Minibinder variants against a Rhizobium DUF3861 protein

A lysine near the end of the target's last helix stands out at this site, because the binder meets it through backbone hydrogen bonds. Nearby lie a hydrophobic patch, a histidine-bearing loop and a rim of mostly basic residues. The target is a DUF3861 family protein from Rhizobium, and the binder is a helical minibinder of 87 residues. All structures and outcomes here are computed predictions, plausible but untested by experiment.

Target sequence: MSNKYRVILQHIADSGEGSRQGRTLQFDIVGHDDIIDIADIVRTKAIVPDDEASVLAVGMKLLGQVVLKHRKELAFADFWPHFESFLRSVKRSV

Starting binder sequence: MKLTEEQLERIRELAAEIVAEADKSGVGEELAKKLEAMVSEVKETGKATAFIEFLYDLEFSAYFNAPGMDPNSEVFDEIIDILQEVQ

In silico complex, binder last:
């Protein structure tokens, strides 16, 4: 079972009003996880305020897909053990 | 390039370790069927990309969706290393 999601980051306001509004960055991701369910899991764990749970879940999923694929490469090898430890910590919360 | 019989045997051994871990959460039988289907696809087609992507997703999912499942990155790394030699 695979899920496909479209991630759209849209600039909706800035301090200069109207300067870069409406610009988007868009890409698709595929995975077995229901990312929306992961956000609910993170919210239930109460390790961040409720309104940050989606930010954390989406951030972990997006970063995780890249880091796992490249974890043996020089740029990521020193980081991977710390990221793994963080993921395990989130899973074990509550 | 195609998997050798030795590579196939090794992949199946490592997949069995993943399945045994997944059985702690009650999902091992379904996973075993999926993994064997993906091994068969690589054997028949010589294309491993889908299997490699599934393994990365499965490893990530073990950090969140499989209560009691403890991911073993060495097992996943070895299967992926073998599959990357096929491509």
């Amino acid at each position: 079972m695979s899920n496909k999601y479209r991630v759209i980051l849209q600039h909706i306001a800035d301090s200069g009003e109207g300067s870069r509004q409406g610009r988007t960055l868009q890409f698709d991701i595929v995975g077995h996880d229901d990312i929306i369910d992961i956000a609910d899991i993170v919210r239930t764990k109460a390790i961040v305020p409720d309104d940050e749970a989606s930010v954390l879940a989406v951030g972990m999923k997006l970063l995780g897909q890249v880091v796992l694929k490249h974890r043996k490469e020089l740029a990521f090898a020193d980081f991977w053990p710390h990221f793994e430890s963080f993921l395990r910590s989130v899973k074990r919360s509550v | 390039m195609k998997l050798t019989e030795e590579q196939l045997e090794r992949i199946r051994e490592l997949a069995a370790e993943i399945v045994a871990e997944a059985d702690k959460s009650g999902v091992g039988e379904e996973l075993a069927k999926k993994l064997e289907a993906m091994v068969s696809e690589v054997k028949e087609t010589g294309k491993a990309t889908a299997f490699i992507e599934f393994l990365y997703d499965l490893e990530f999912s073990a950090y969140f969706n499989a209560p009691g499942m403890d991911p073993n990155s060495e097992v996943f790394d070895e299967i992926i290393d073998i599959l990357q030699e096929v491509q």

Every mutation is in the binder. Each mutant is built on and compared with the working design, the best so far, which at first is the starting sequence.

1. E53->D shortens a helix 3 glutamate that forms a salt bridge with target K69. With it in place, the target is predicted to be engaged about as well as by the working design. D53 only grazes K69, so this bridge probably contributes little. E53 stays.

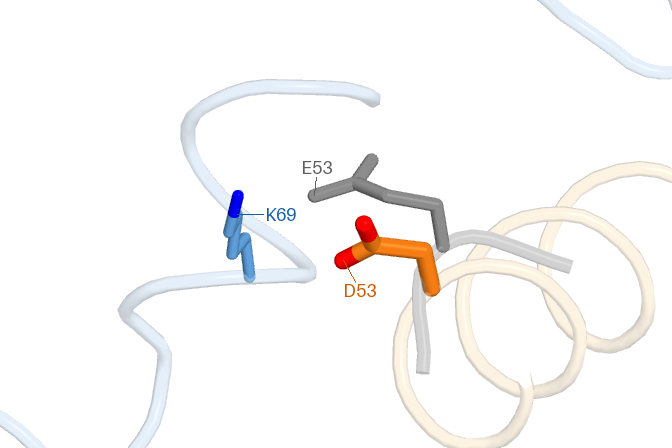
E53->D beside target K69, with the old side chain in gray, the new one in orange and the target in blue. Dashes in these pictures mark polar contacts in a single prediction; the text goes by what most predictions agree on, which may be fewer bonds.

2. D57->S replaces a helix 3 aspartate that rests on target G31 and H32, hydrogen-bonds to the backbone and side chain of H32, and pairs with target K61. Flagging this one as probably far looser than the working design. The mutant has no reliable pose, but serine may be too small to support the target loop. D57 stays.

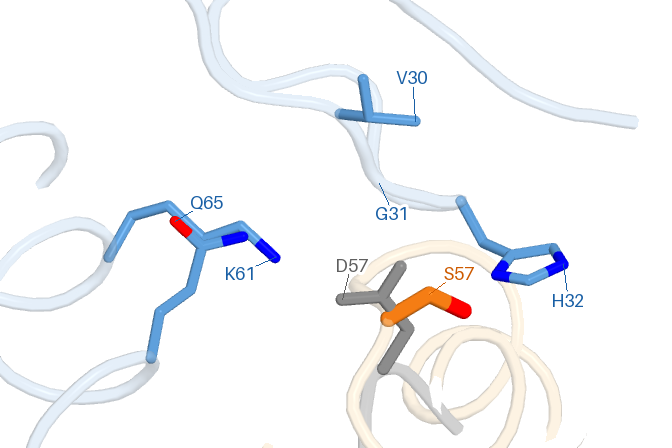
D57->S laid onto the earlier pose, near target G31, H32 and K61.

3. F64->K changes the end of helix 3, where the ring lies against target M60, L87 and V90. Were the binder to take it on, the expected result would be weaker binding. No dependable pose emerges. The cost of burying a charge among hydrophobic side chains is the likely cause, and the mutation is dropped.

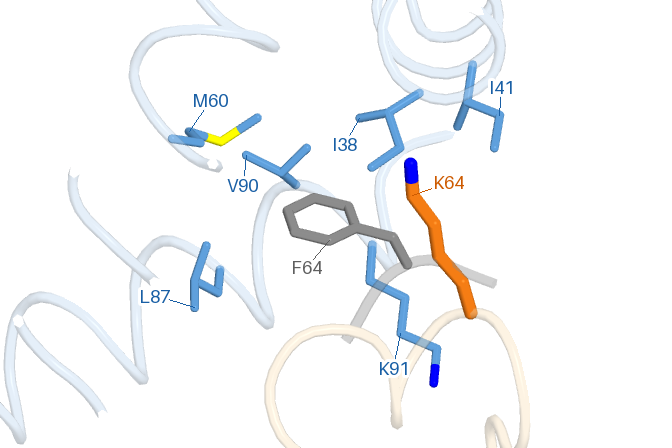
F64->K overlaid on the earlier pose, among target M60, L87 and V90.

4. F54->H swaps a helix 3 ring that just brushes target H32. With histidine in place, modelled engagement is about level with the working design. H54 makes no lasting contact with the target, and there was apparently little to lose. F54 stays.

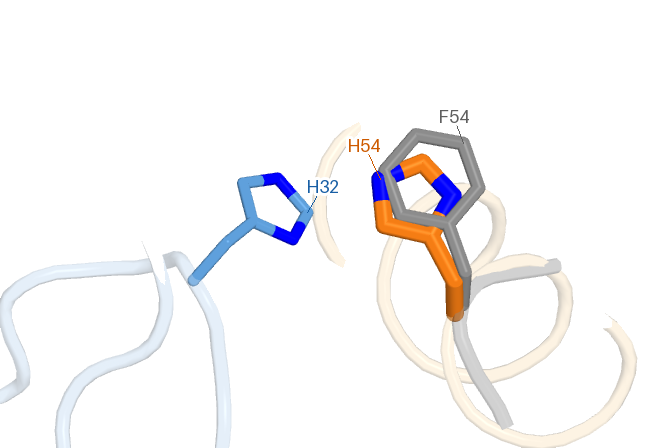
F54->H next to target H32.

5. F60->W + A66->Y + F76->E spans helix 3, the following loop and helix 4. Binder F60 sits against target M60, K61, G64, L68 and L87, the A66 backbone bonds to target K91, and F76 skims target R71. Flagging the set as probably indistinguishable from the working design. W60 keeps its neighbours and adds a hydrogen bond to target D33, while the backbones of Y66 and now binder P67 bond to K91. However, binder E59 loses target L68 and binder Y63 loses target E84. Gains and losses may cancel, and none of the mutations is kept.

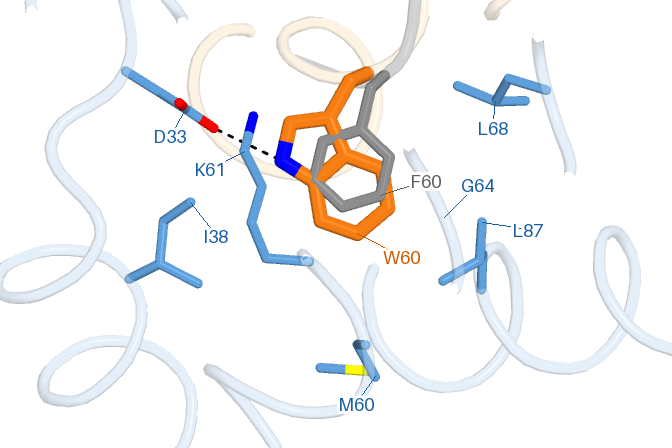
F60->W among target D33, M60, K61, G64, L68 and L87.

6. D77->Y replaces a helix 4 aspartate that pairs with target R71 and leans on target K72. Were the binder to adopt it, the prediction would be essentially no change in binding. Y77 lies against both basic side chains, so packing may make up for the missing salt bridge. D77 stays.

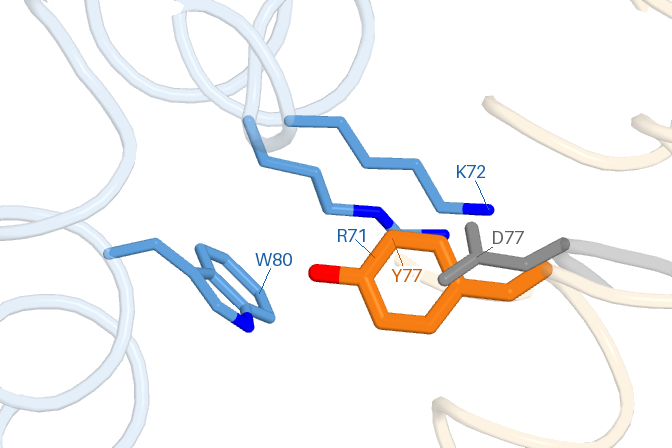
D77->Y with target R71, K72 and W80.

7. E59->L removes a helix 3 glutamate that touches target L68 and forms a salt bridge with target R71. With leucine in place, the target is predicted to be engaged less well than by the working design. The pose is uncertain. Leucine could in principle still reach L68, so the lost charge pair is the likelier cause. E59 stays.

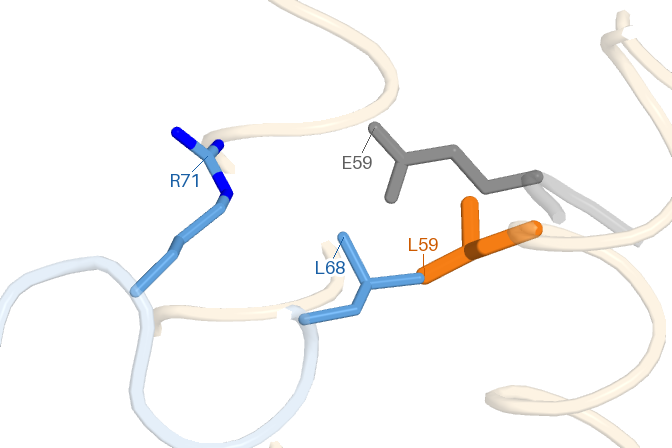
E59->L beside target L68 and R71.

8. E6->K + D57->S + S61->E alters helices 1 and 3. E6 has no stable target contact, D57 holds target G31, H32 and K61, and S61 lightly touches target D33. Flagging this mutant as probably much looser than the working design. It cannot be placed with confidence. D57->S alone is similarly damaging and could account for the result, although E61 might also repel D33. The set is dropped.

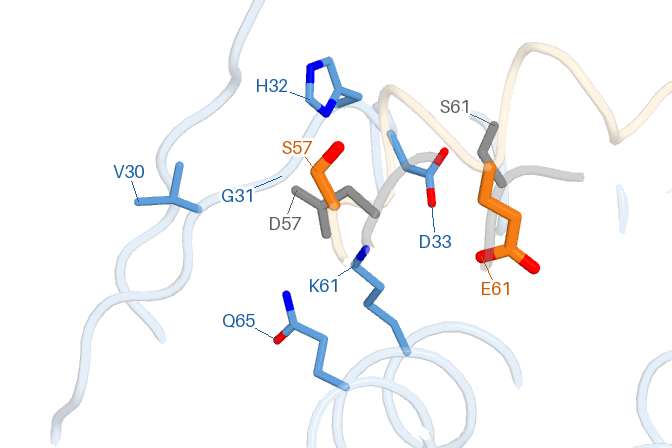
D57->S + S61->E laid onto the earlier pose, near target H32, D33 and K61.

9. D57->T exchanges the same aspartate, with its bonds to target H32 and K61, for a branched alcohol. Were the binder to take it on, computed binding would be about unchanged. T57 still rests on target G31 and H32, without the hydrogen bonds or salt bridge. Set beside serine, this suggests that the charge is dispensable if an extra methyl group maintains the fit against the loop. D57 stays.

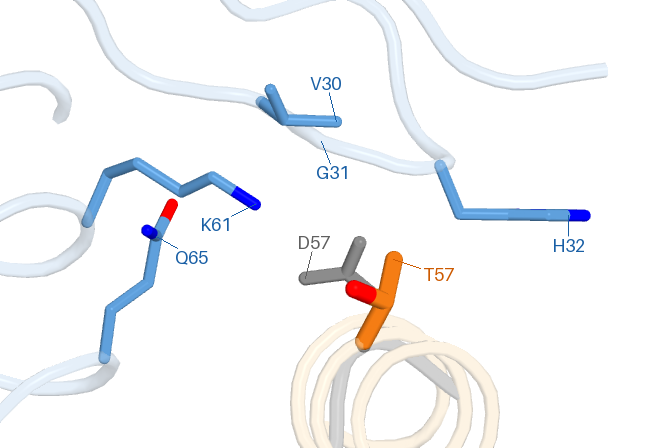
D57->T with target G31, H32 and K61.

10. Y63->Q + D70->Y + S73->E runs from helix 3 through the loop into helix 4. Y63 lies along target E84, L87 and R88 and hydrogen-bonds to E84, D70 pairs with R88, and S73 grazes target R71. With these in place, predicted engagement is worse than for the working design. No trustworthy pose results. Losing the aromatic packing or the salt bridge could explain it, but the effects cannot be separated. None is kept.

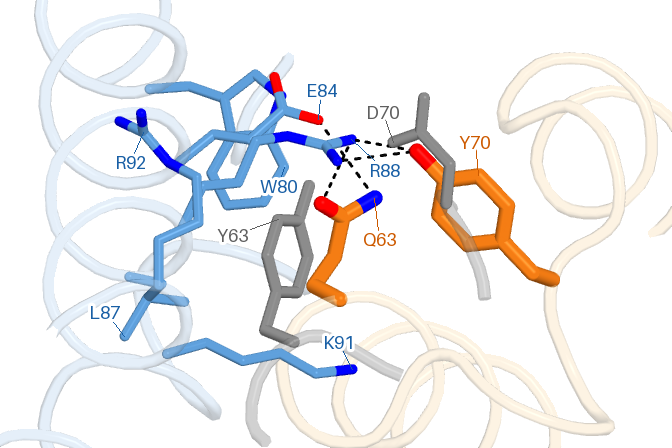
Y63->Q + D70->Y near target E84, L87 and R88.

11. F54->Y + F64->M + M69->I changes helix 3 and the loop. F54 brushes target H32, F64 covers target M60, L87 and V90, and the M69 backbone bonds to target K91. Flagging the combination as probably on a par with the working design. Y54 settles against H32, M64 meets target I38 and M60, and I69 scarcely reaches K91. Position 64 seems to accept a nonaromatic hydrophobe, at least in this company. The working design is unchanged.

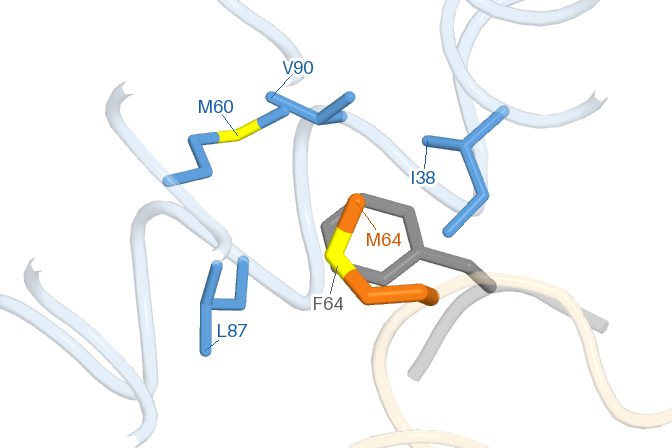
F64->M among target I38, M60, L87 and V90.

12. L58->F enlarges a helix 3 residue with no persistent target contact. Were the binder to take it on, the expected result would be improved binding. F58 makes only glancing contact with target H32, which hardly explains the gain; an effect on the binder's own packing is possible. The mutation enters the working design.

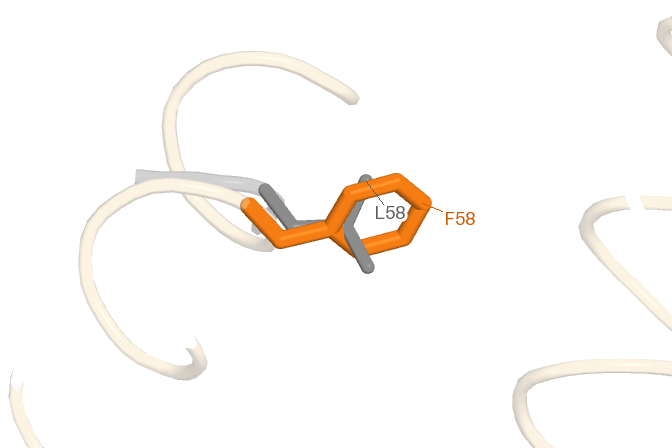
L58->F, with no target residue close enough to be drawn.

13. F64->I replaces a ring that, in the current working design, sits against target I38 and M60. With isoleucine in place, the target is predicted to be engaged better. I64 has the same partners, so the contacts alone give no reason, though a compact aliphatic side chain may fit the patch more comfortably. I64 is carried forward with F58.

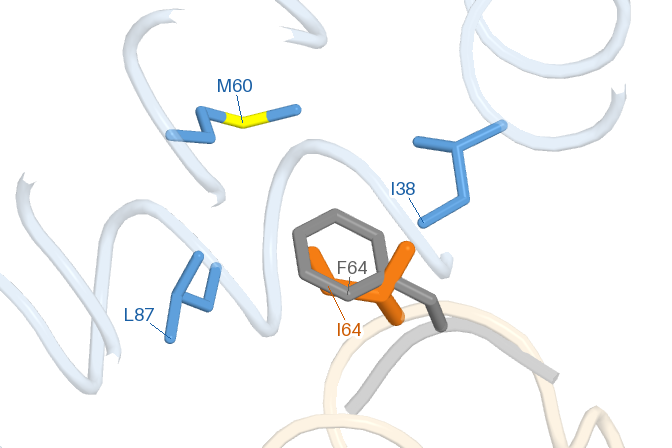
F64->I with target I38, M60 and L87.

14. A66->L enlarges a loop residue whose backbone hydrogen-bonds to target K91. Flagging it as probably tighter than the working design. L66 makes the same bond and no new contact, leaving the gain unexplained. Leucine might help the loop hold its shape around K91. L66 is kept.

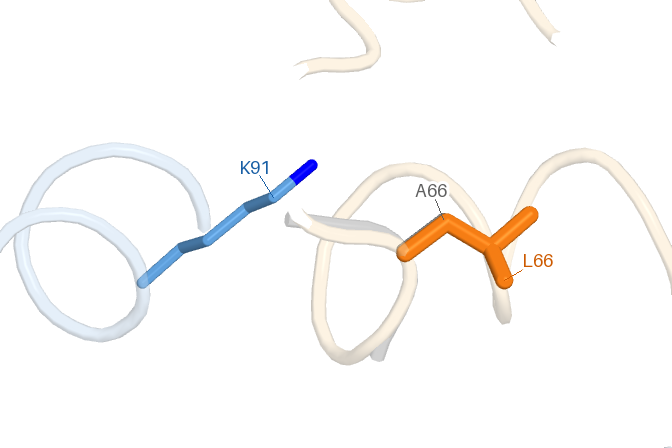
A66->L beside target K91.

15. I64->L + N65->Y + I80->V alters the end of helix 3, the loop and helix 4. I64 now touches target I38, N65 hydrogen-bonds to target D33, and I80 has no regular target partner. Were the binder to adopt the set, the modelled result would be stronger binding. L64 lies against target M60 and V90, while Y65 keeps the D33 bond and covers target I38 and I41. V80 remains off the interface. Binder D57 and S61 gain hydrogen bonds to target H32, although D57 also comes near the like charge of D33. Broader hydrophobic coverage is a plausible reason, but no single mutation can be credited. All three are kept.

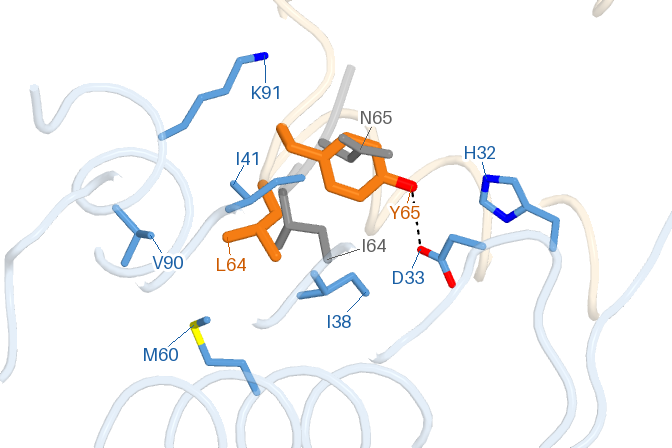
I64->L + N65->Y among target D33, I38, I41, M60 and V90.

16. A62->L adds bulk at a helix 3 alanine whose backbone bonds to target K91. With it in place, predicted engagement is far worse than for the working design. The K91 bond survives and binder F58 presses onto target H32, but binder S61 loses its hydrogen bonds to target H32 and D33. The larger side chain may crowd the binder internally and shift how helix 3 sits. A62 stays.

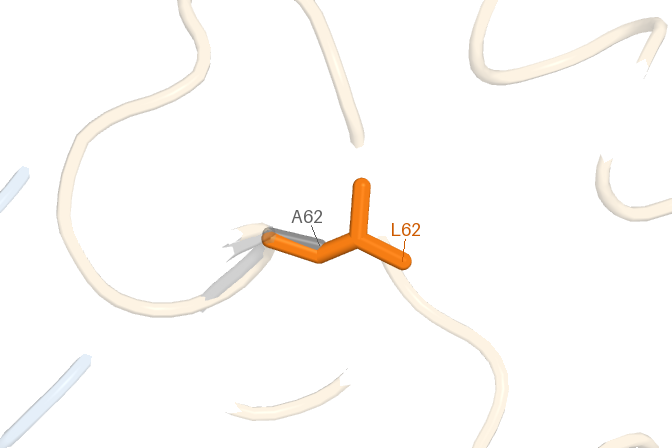
A62->L, with no target residue near enough to show.

17. A50->D puts a charge on helix 3 at a position with no sustained target contact. Flagging it as probably indistinguishable from the working design. D50 just reaches target M1, and binder S61 loses its bond to target H32. The position appears peripheral, and that bond alone seems expendable. A50 stays.

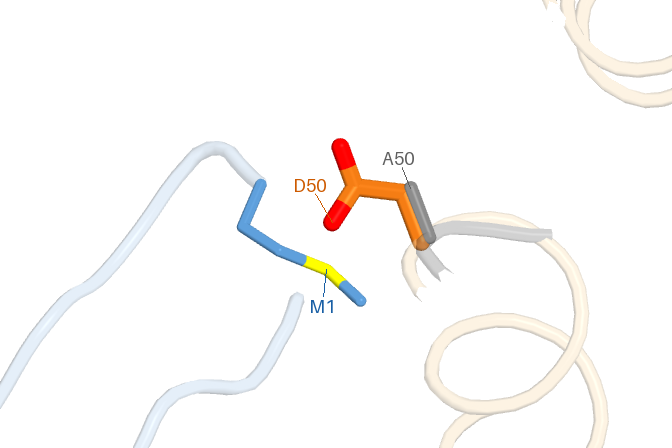
A50->D near target M1.

18. D57->Y puts a large ring where aspartate fits against target G31 and H32, bonds to H32 and K61, and lies close to target D33. Were the binder to take it on, the predicted result would be a large loss of binding. Y57 retains only packing against H32, and the hydrogen bonds from binder S61 to H32 and binder Y65 to D33 disappear. Tyrosine is probably too bulky here and unsettles its neighbours. D57 stays.

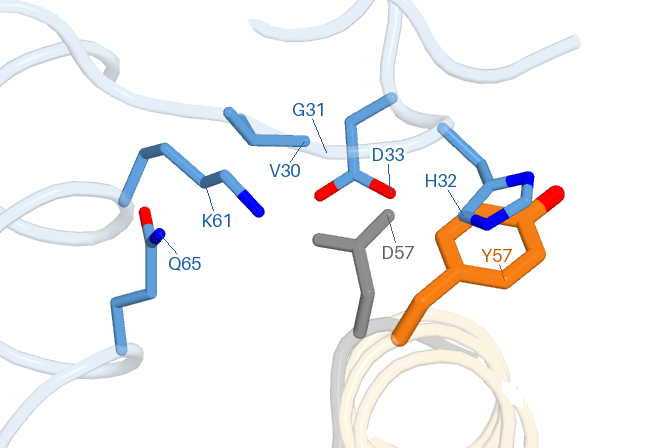
D57->Y with target G31, H32, D33 and K61.

The best design overall is mutant 15, which differs from the start by L58->F + F64->L + N65->Y + A66->L + I80->V. It is predicted to bind far better than the starting binder, and its interface is modelled with confidence.

Final binder sequence: MKLTEEQLERIRELAAEIVAEADKSGVGEELAKKLEAMVSEVKETGKATAFIEFLYDFEFSAYLYLPGMDPNSEVFDEIVDILQEVQ

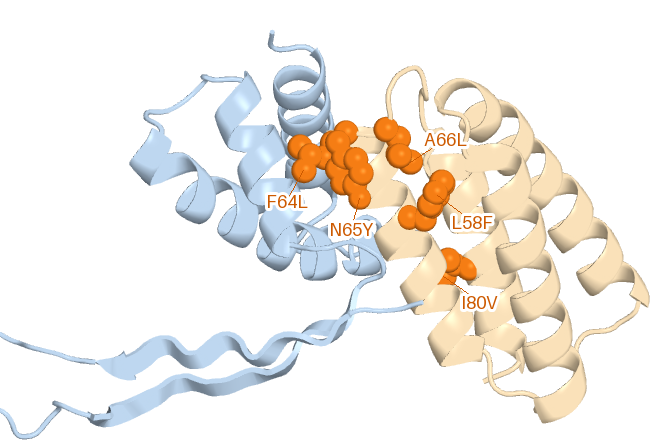
The final complex, with the target in pale blue, the binder in pale orange and side chains that differ from the start as orange spheres.

The predictions favor a binder that covers the target's hydrophobic patch with helix 3 and the following loop. Binder F60 lies over target M60, K61, G64 and L87, and binder Y63 over target W80, E84, L87 and R88, though neither is varied alone. Binder position 64 does best with a branched aliphatic side chain, in the best design leucine beside a Y65 that both bonds to target D33 and covers target I38 and I41. Binder F58 and L66 are also favored, for reasons the contacts leave open.

Around this core, the predictions favor a close fit to the target's G31 to D33 loop, with aspartate or threonine at binder position 57 and S61 hydrogen-bonding alongside. The backbone at binder positions 62, 66 and 69 holds target K91. On the basic rim, binder E59 is worth keeping opposite target R71, whereas the salt bridges from binder positions 53 and 77 each appear replaceable. The changes to avoid are serine or tyrosine at 57, leucine at 59 or 62, and lysine at 64.